User: What is the target, and where does the binder sit?

Model: It is an Hpt domain-containing protein from a Bdellovibrionales bacterium. The site is a mostly helical surface, with leucines and phenylalanines bordered by polar and charged residues. All structures and binding outcomes here are computed, not measured.

User: Here is the target: MGDRLSFDRESFMSLIEGDKELFLSLLSLFEDDWPQLVEKIRTGLQKGDKQTVEAMAHRLKGNLRNFYANQAAQLAQQLEDSGKKGELDGKEPILNDLVVLLNQVQADLRLFLKEMN

And the starting 93-residue minibinder: SKEEREERKKRLKEMLKEYIKEIEEASDDEIKDIVEDMLDFLDDMLEEAEEAEGEEGAKSDALNLLFIREYAEKIYRKGKGSSLEPILSVLFN

Predicted structure:
């Protein structure tokens, strides 16, 4: 019950200190950026491009940690590690799970922004 | 260009390491001046990232810079009571 949230609201609010304009800017950039990162990771997994998988997963992990979305960041970490080790076979299900969490994070961030009156 | 982006990222990392060292060594009275310089530098980097809009990685760079800038703003407002770890985490991710 208490672990339903895709990101730590209290930690993120403490960072932005109620600045709604900053929140909108961060969220807009995140929404525009993460789909491209996912597609580059997917293509990298399919083509064996370990450097792209590592680099794109690293960027996505960093963004998710800044939003305090630690569950999604853990999956990004696994993909980054896979790229670093060059162990890419069978990793697309991890990416698919990450996409589910990314959509949840985005939706929950939108709800939180709406709640901030 | 790709070379210009990598040079900007290298310069960002080097300058942030120096600011962090200065903040760690600074007294409470010195911190606001250091962070004001850091914020000015970050604003310059954001302007460069905005001018690179459309290039690969530009949106990720701008997002990272905005987070780093917000962590710096917290240090400005709260002094050494604020942790430097969030800036270090973004810098070395």
């Amino acid at each position: 019950m208490g672990d339903r949230l895709s990101f730590d609201r209290e930690s993120f609010m403490s960072l932005i200190e109620g600045d709604k304009e900053l929140f909108l800017s961060l969220l807009s950039l995140f929404e525009d950026d993460w789909p491209q990162l996912v597609e580059k990771i997917r293509t990298g997994l399919q083509k064996g491009d370990k450097q792209t998988v590592e680099a794109m997963a690293h960027r996505l992990k960093g963004n998710l940690r800044n939003f305090y979305a630690n569950q999604a960041a853990q999956l990004a970490q696994q993909l980054e590690d896979s790229g670093k080790k060059g162990e890419l076979d069978g990793k697309e299900p991890i990416l698919n799970d990450l996409v589910v969490l990314l959509n949840q994070v985005q939706a929950d961030l939108r709800l939180f922004l709406k709640e901030m009156n | 260009s790709k070379e210009e982006r990598e040079e900007r990222k290298k310069r960002l990392k080097e300058m942030l390491k120096e600011y962090i060292k200065e903040i760690e060594e600074a007294s409470d009275d010195e911190i606001k001046d250091i962070v004001e310089d850091m914020l000015d530098f970050l604003d310059d980097m954001l302007e460069e990232a905005e001018e690179a809009e459309g290039e690969e990685g530009a949106k990720s760079d701008a997002l990272n810079l905005l987070f780093i800038r917000e962590y710096a703003e917290k240090i400005y407002r709260k002094g050494k009571g604020s942790s430097l770890e969030p800036i270090l985490s973004v810098l070395f991710n």

The first candidate changes the binder by L63P/K74R. What happens?

Model: Both positions lie in binder helix 3, which runs along the site. Leu63 nestles against target Leu26, Leu29, Phe30 and Asn63, while Lys74 touches target Leu15 and hydrogen-bonds to the Ser14 backbone. The candidate ranks lower than the start, with no reliable placement. Proline probably disturbs the helix and sacrifices nonpolar contact, though arginine may contribute.

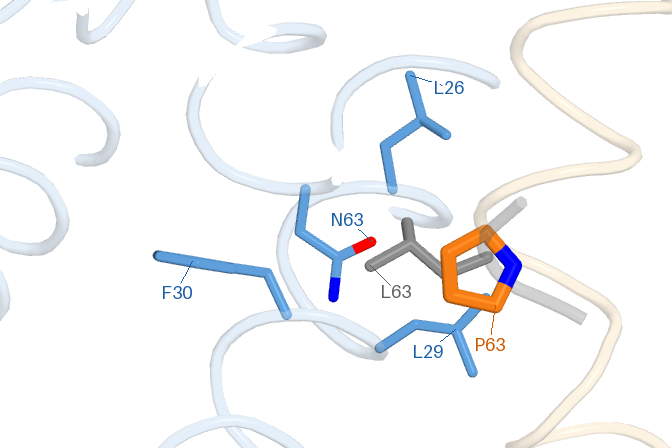
L63P is overlaid on the earlier pose by target Leu26, Leu29, Phe30 and Asn63, with the old side chain gray, the new orange and the target's residues blue. Each close-up shows one of several predicted models, with close polar atoms joined by dashes; only those that persist from model to model count as bonds in the text.

User: What about R5L/E70D?

Model: Arg5, in helix 1, lies near the like-charged target Arg59, and Glu70, in helix 3, rests on target Leu15 and Leu22. This pair ranks lower, and its pose is uncertain. Aspartate may hold its charge awkwardly beside the leucines, outweighing any relief from repulsion.

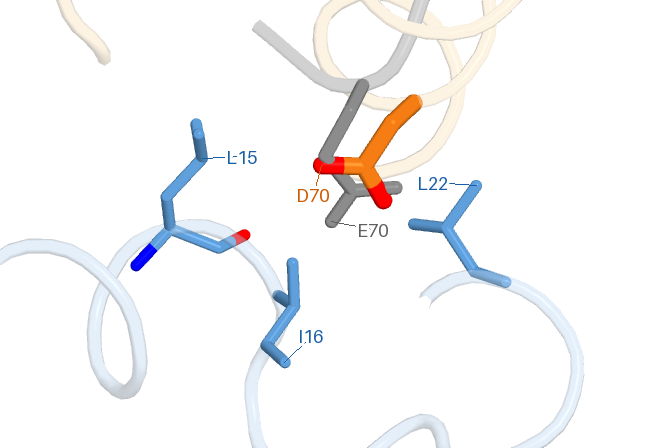
E70D is shown with target Leu15, Ile16 and Leu22.

User: And S60Y/R77K?

Model: At opposite ends of helix 3, Ser60 hydrogen-bonds to target Asp33 and touches Arg59, while Arg77 forms a salt bridge with target Glu17. The result ranks far lower, without a dependable pose. Tyrosine may be too bulky, or lysine a poorer partner for the glutamate.

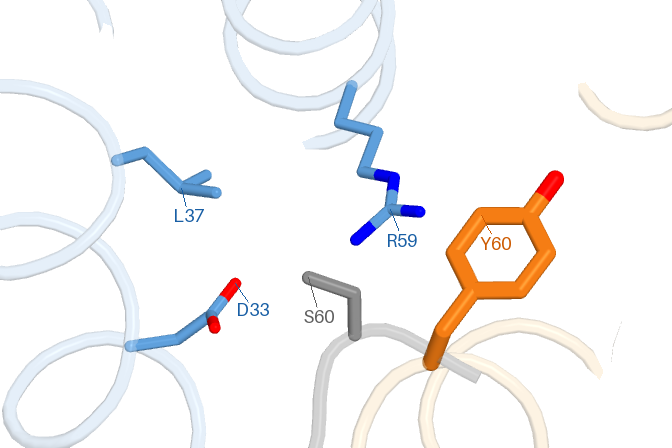
S60Y is laid onto the earlier pose near target Asp33, Leu37 and Arg59.

User: How does F67K/K74E fare?

Model: Binder Phe67, midway along helix 3, sits among target Phe12, Leu15, Leu26, Asn66 and Phe67; Lys74 meets target Ser14 and Leu15. It ranks lower and cannot be placed with confidence. Burying lysine is probably costly, and the new glutamate might repel target Glu17.

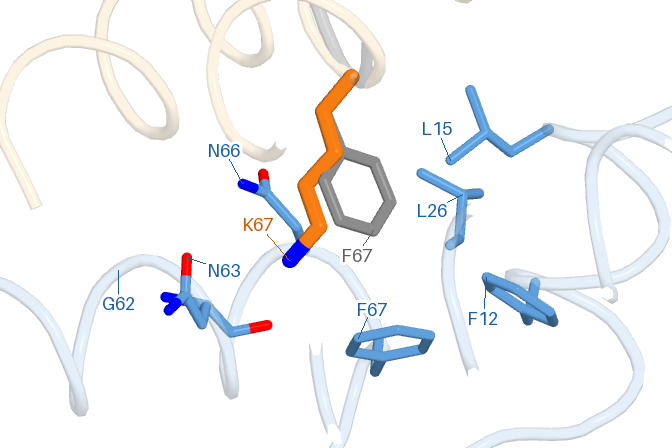
F67K is laid onto the earlier pose among target Phe12, Leu15, Leu26 and Phe67.

User: What does S60T/K74V do?

Model: It replaces the side chains that hydrogen-bond to target Asp33 and Ser14. The candidate ranks lower, so the start remains the running best. No trustworthy pose emerges to show which change is responsible.

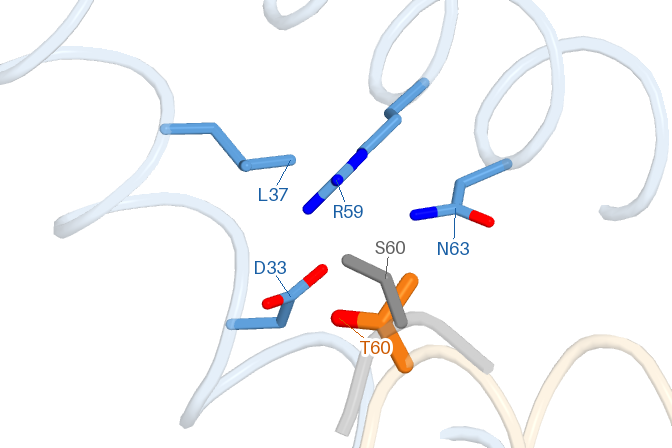
S60T is overlaid on the earlier pose beside target Asp33, Leu37, Arg59 and Asn63.

User: And K74V/V90I?

Model: Lys74 contacts target Ser14 and Leu15, whereas Val90, in helix 4, has no consistent partner. This one ranks higher and becomes the running best. Val74 grazes target Leu15, Ile90 grazes target Asn66, and binder Lys59 gains contact with target Leu29. Such light contacts explain little, but valine's presence here casts suspicion on Thr60 in the previous candidate.

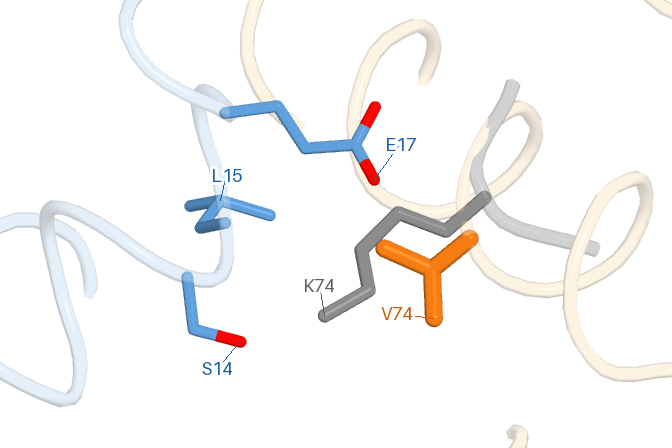
K74V appears with target Ser14, Leu15 and Glu17.

User: What comes of R77Y/F92W?

Model: Arg77 lies against target Glu17 in a salt bridge, and Phe92, in helix 4, just brushes target His58. The design ranks far lower, with its placement unresolved. Losing the charge pair is a plausible cause, although tryptophan's bulk could also matter.

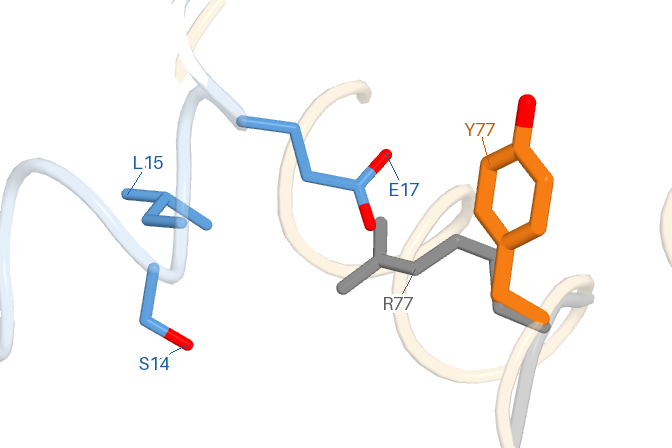
R77Y is laid onto the earlier pose near target Ser14, Leu15 and Glu17.

User: How about E70A/Y71H?

Model: Glu70 rests on target Leu15 and Leu22; its neighbor Tyr71 touches target Leu15 and hydrogen-bonds to Asn66. The pair ranks far higher, and both changes are kept. Ala70 and His71 each contact target Leu15. Binder Glu56 gains a salt bridge to target Arg59, while Lys59 gains contact with target Asp33 but loses Leu29 and its salt bridge to Asp32. Helix-friendly alanine likely suits the leucines better than an acid does, though histidine's share cannot be separated.

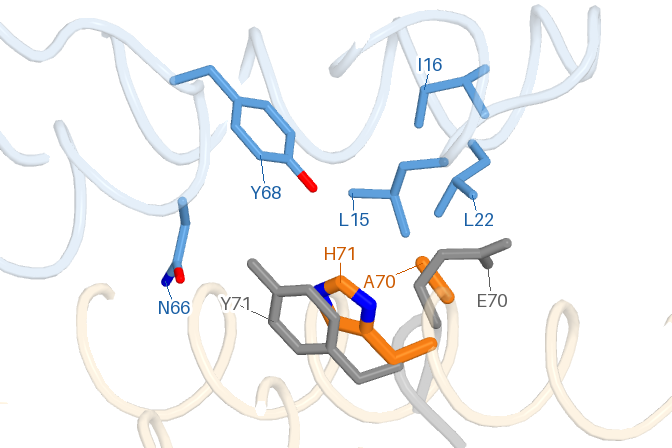
E70A and Y71H appear with target Leu15, Leu22, Asn66 and Tyr68.

User: What happens with L66W/R77K?

Model: Leu66, in helix 3, lies across target Ser25, Leu26 and Leu29, and Arg77 pairs with target Glu17. Against the running best, this ranks lower. Trp66 meets target Leu22 and Leu26, Lys77 keeps the salt bridge but not the close packing, and binder Lys59 regains its bridge to target Asp32. Either replacement may fit less snugly.

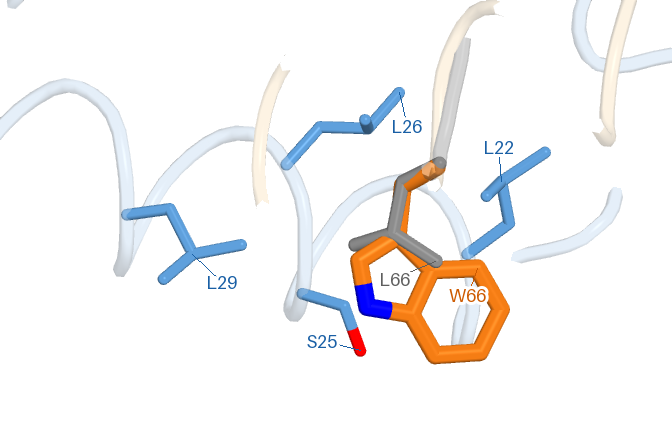
L66W is shown against target Leu22, Ser25, Leu26 and Leu29.

User: And A62G/V74K?

Model: Ala62, in helix 3, touches target Leu29, and Val74 now rests on target Leu15. The candidate ranks far lower. Gly62 hardly reaches its leucine, and Lys74 hydrogen-bonds to target Ser14. That bond seemingly cannot offset the reduced nonpolar contact, and glycine may also loosen the helix.

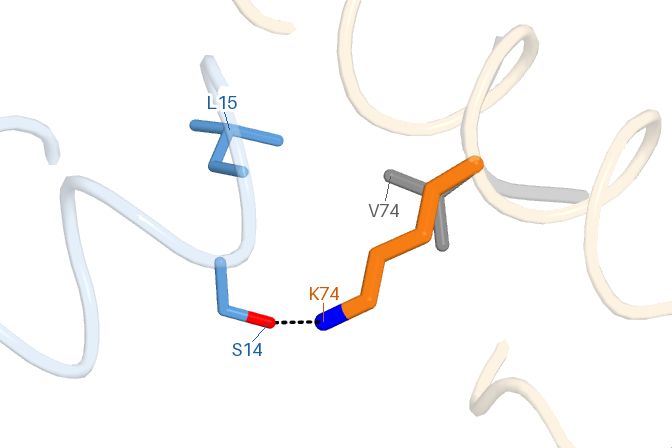
V74K is drawn beside target Ser14 and Leu15.

User: Where does G57L/L66F land?

Model: Gly57, in the loop before helix 3, skims target Arg59, while Leu66 covers target Ser25, Leu26 and Leu29. It ranks far lower. Phe66 keeps those partners and adds target Leu22. Leu57 presses on target Arg59, which loses its salt bridge with binder Glu56 and now lies near binder Lys9. The poorer charge arrangement may outweigh the added contact.

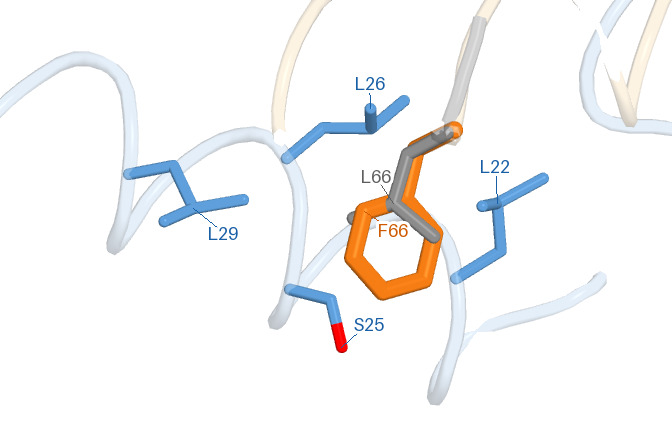
L66F appears with target Leu22, Ser25, Leu26 and Leu29.

User: What about N64T/R77W?

Model: Asn64, in helix 3, lightly contacts target Asn63 and Asn66, and Arg77 pairs with target Glu17. These changes rank far lower and yield no convincing pose. Tryptophan cannot form the salt bridge, and branched threonine may suit the helix poorly.

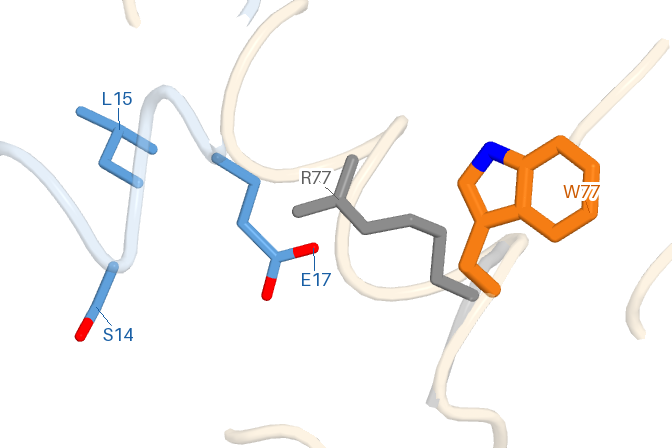
R77W is overlaid on the earlier pose by target Ser14, Leu15 and Glu17.

User: And K59A/F67T?

Model: Lys59, early in helix 3, lies against target Asp32 and Asp33; binder Phe67 contacts target Leu15, Leu26, Asn66 and Phe67. The design ranks far lower, with no reliable placement. Both replacements are smaller, and threonine probably leaves the hydrophobic center underfilled.

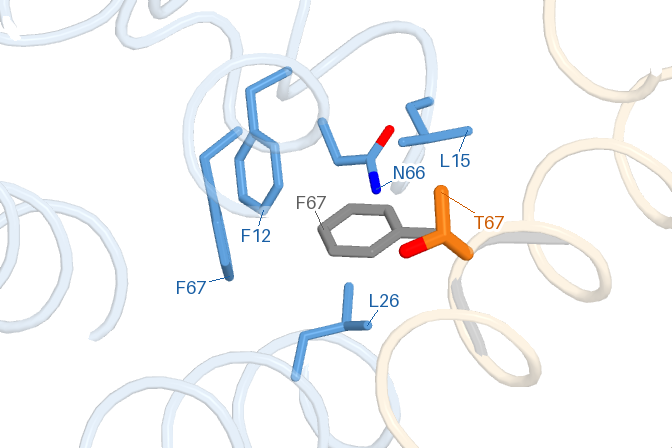
F67T is laid onto the earlier pose among target Phe12, Leu15, Leu26 and Phe67.

User: How does R77Y/K78L do?

Model: Arg77 bridges to target Glu17, which neighboring Lys78 only grazes. This candidate ranks far lower. The binder shifts, bringing Tyr77 against target Leu29 with hydrogen bonds to Asp33 and Arg59, while Leu78 finds no lasting partner. Binder Glu56 loses target Arg59, and binder Lys59 and Ser60 lose target Asp33. The original charge pair may help keep the helix in register.

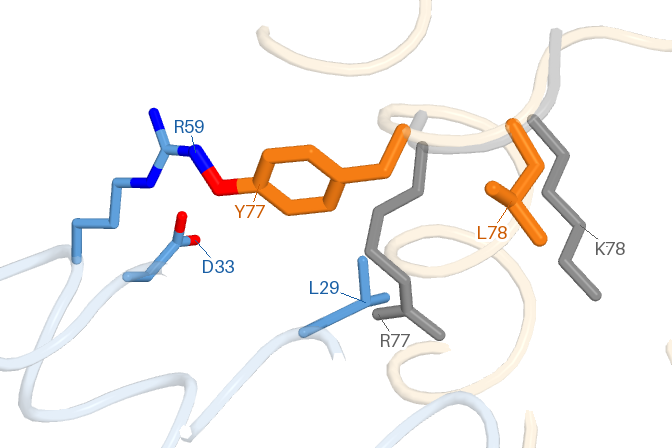
R77Y/K78L is shown near target Leu29, Asp33 and Arg59, with the old binder laid onto the new pose.

User: What does D28P/K59L give?

Model: Asp28, in helix 2, makes no regular target contact, and Lys59 lies against target Asp32 and Asp33. The pair ranks higher and becomes the running best. Pro28 stays off the interface, and Leu59 touches the same aspartates. Binder Leu66 and Ala70 gain target Leu22, while Leu66 leaves target Leu29. The helix may settle better, but the contacts do not clearly explain the gain or credit either change.

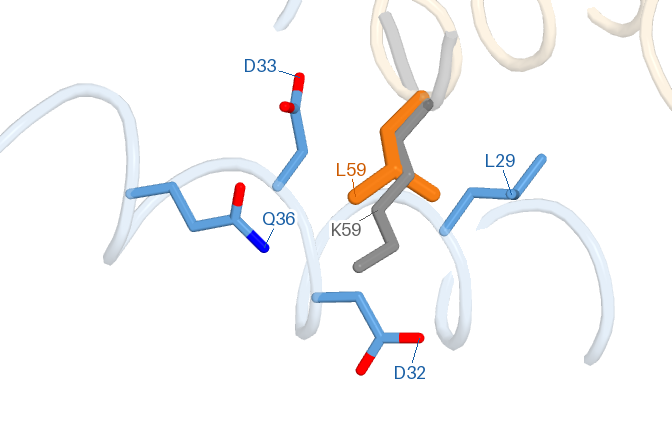
K59L appears with target Leu29, Asp32, Asp33 and Gln36.

User: And L59K/F67Q?

Model: Leu59 touches target Asp32 and Asp33, and binder Phe67 sits against target Leu15, Leu26, Asn66 and Phe67. The result ranks far lower. In a different pose, Lys59 has no stable partner, while Gln67 touches target Leu15 and hydrogen-bonds to the backbone of Ser14 and Leu15. Losing the aromatic ring likely removes an anchor, though that change is never tested alone.

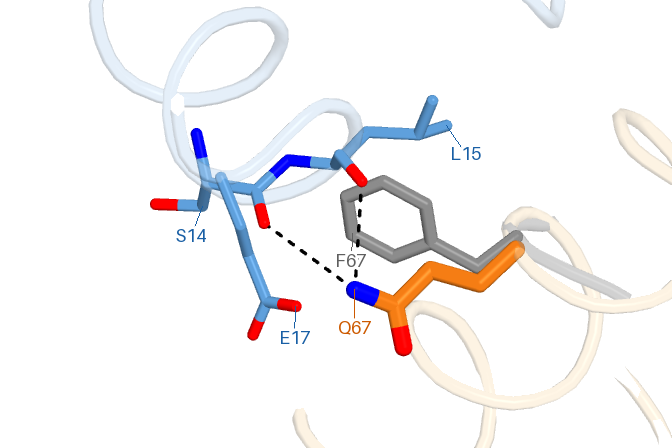
F67Q is shown by target Ser14, Leu15 and Glu17, with the old binder laid onto the new pose.

User: Which design is best overall?

Model: The one carrying D28P/K59L/E70A/Y71H/K74V/V90I, which ranks far higher than the start and has a confidently predicted interface: SKEEREERKKRLKEMLKEYIKEIEEASPDEIKDIVEDMLDFLDDMLEEAEEAEGEEGALSDALNLLFIRAHAEVIYRKGKGSSLEPILSILFN

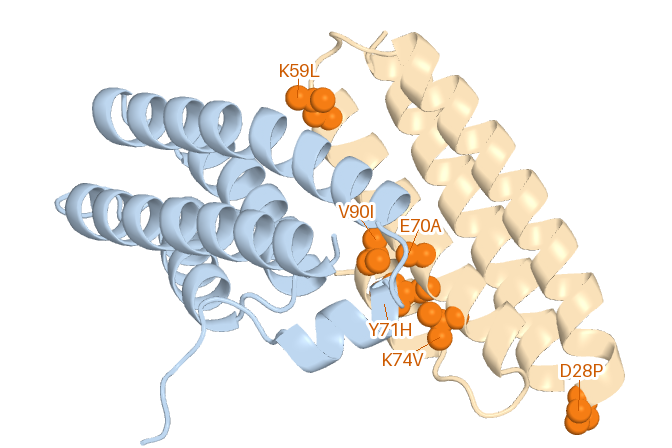
The final complex shows the target in pale blue and the binder in pale orange, with side chains that differ from the start as orange spheres.

User: What does this target want from a binder?

Model: The predictions favor a helix with a nonpolar face. Binder Leu63, Leu66 and Phe67 cover the patch around target Leu26, flanked by Ala62 on target Leu29 and by Ala70, His71 and Val74 on target Leu15. Compact, uncharged side chains appear to suit positions 70 and 74.

Around that face, they favor polar partners: binder Glu56 for target Lys40 and Arg59, a small Ser60 for target Asp33, Asn64 for target Asn66, and Arg77 for target Glu17. Position 59 need not be positive, despite the nearby aspartates.

Because changes come in pairs, individual cautions are inferences. The predictions disfavor proline or glycine within the contact helix, polar replacements at 67, larger residues at 60, and aromatic rings at 66 or 77.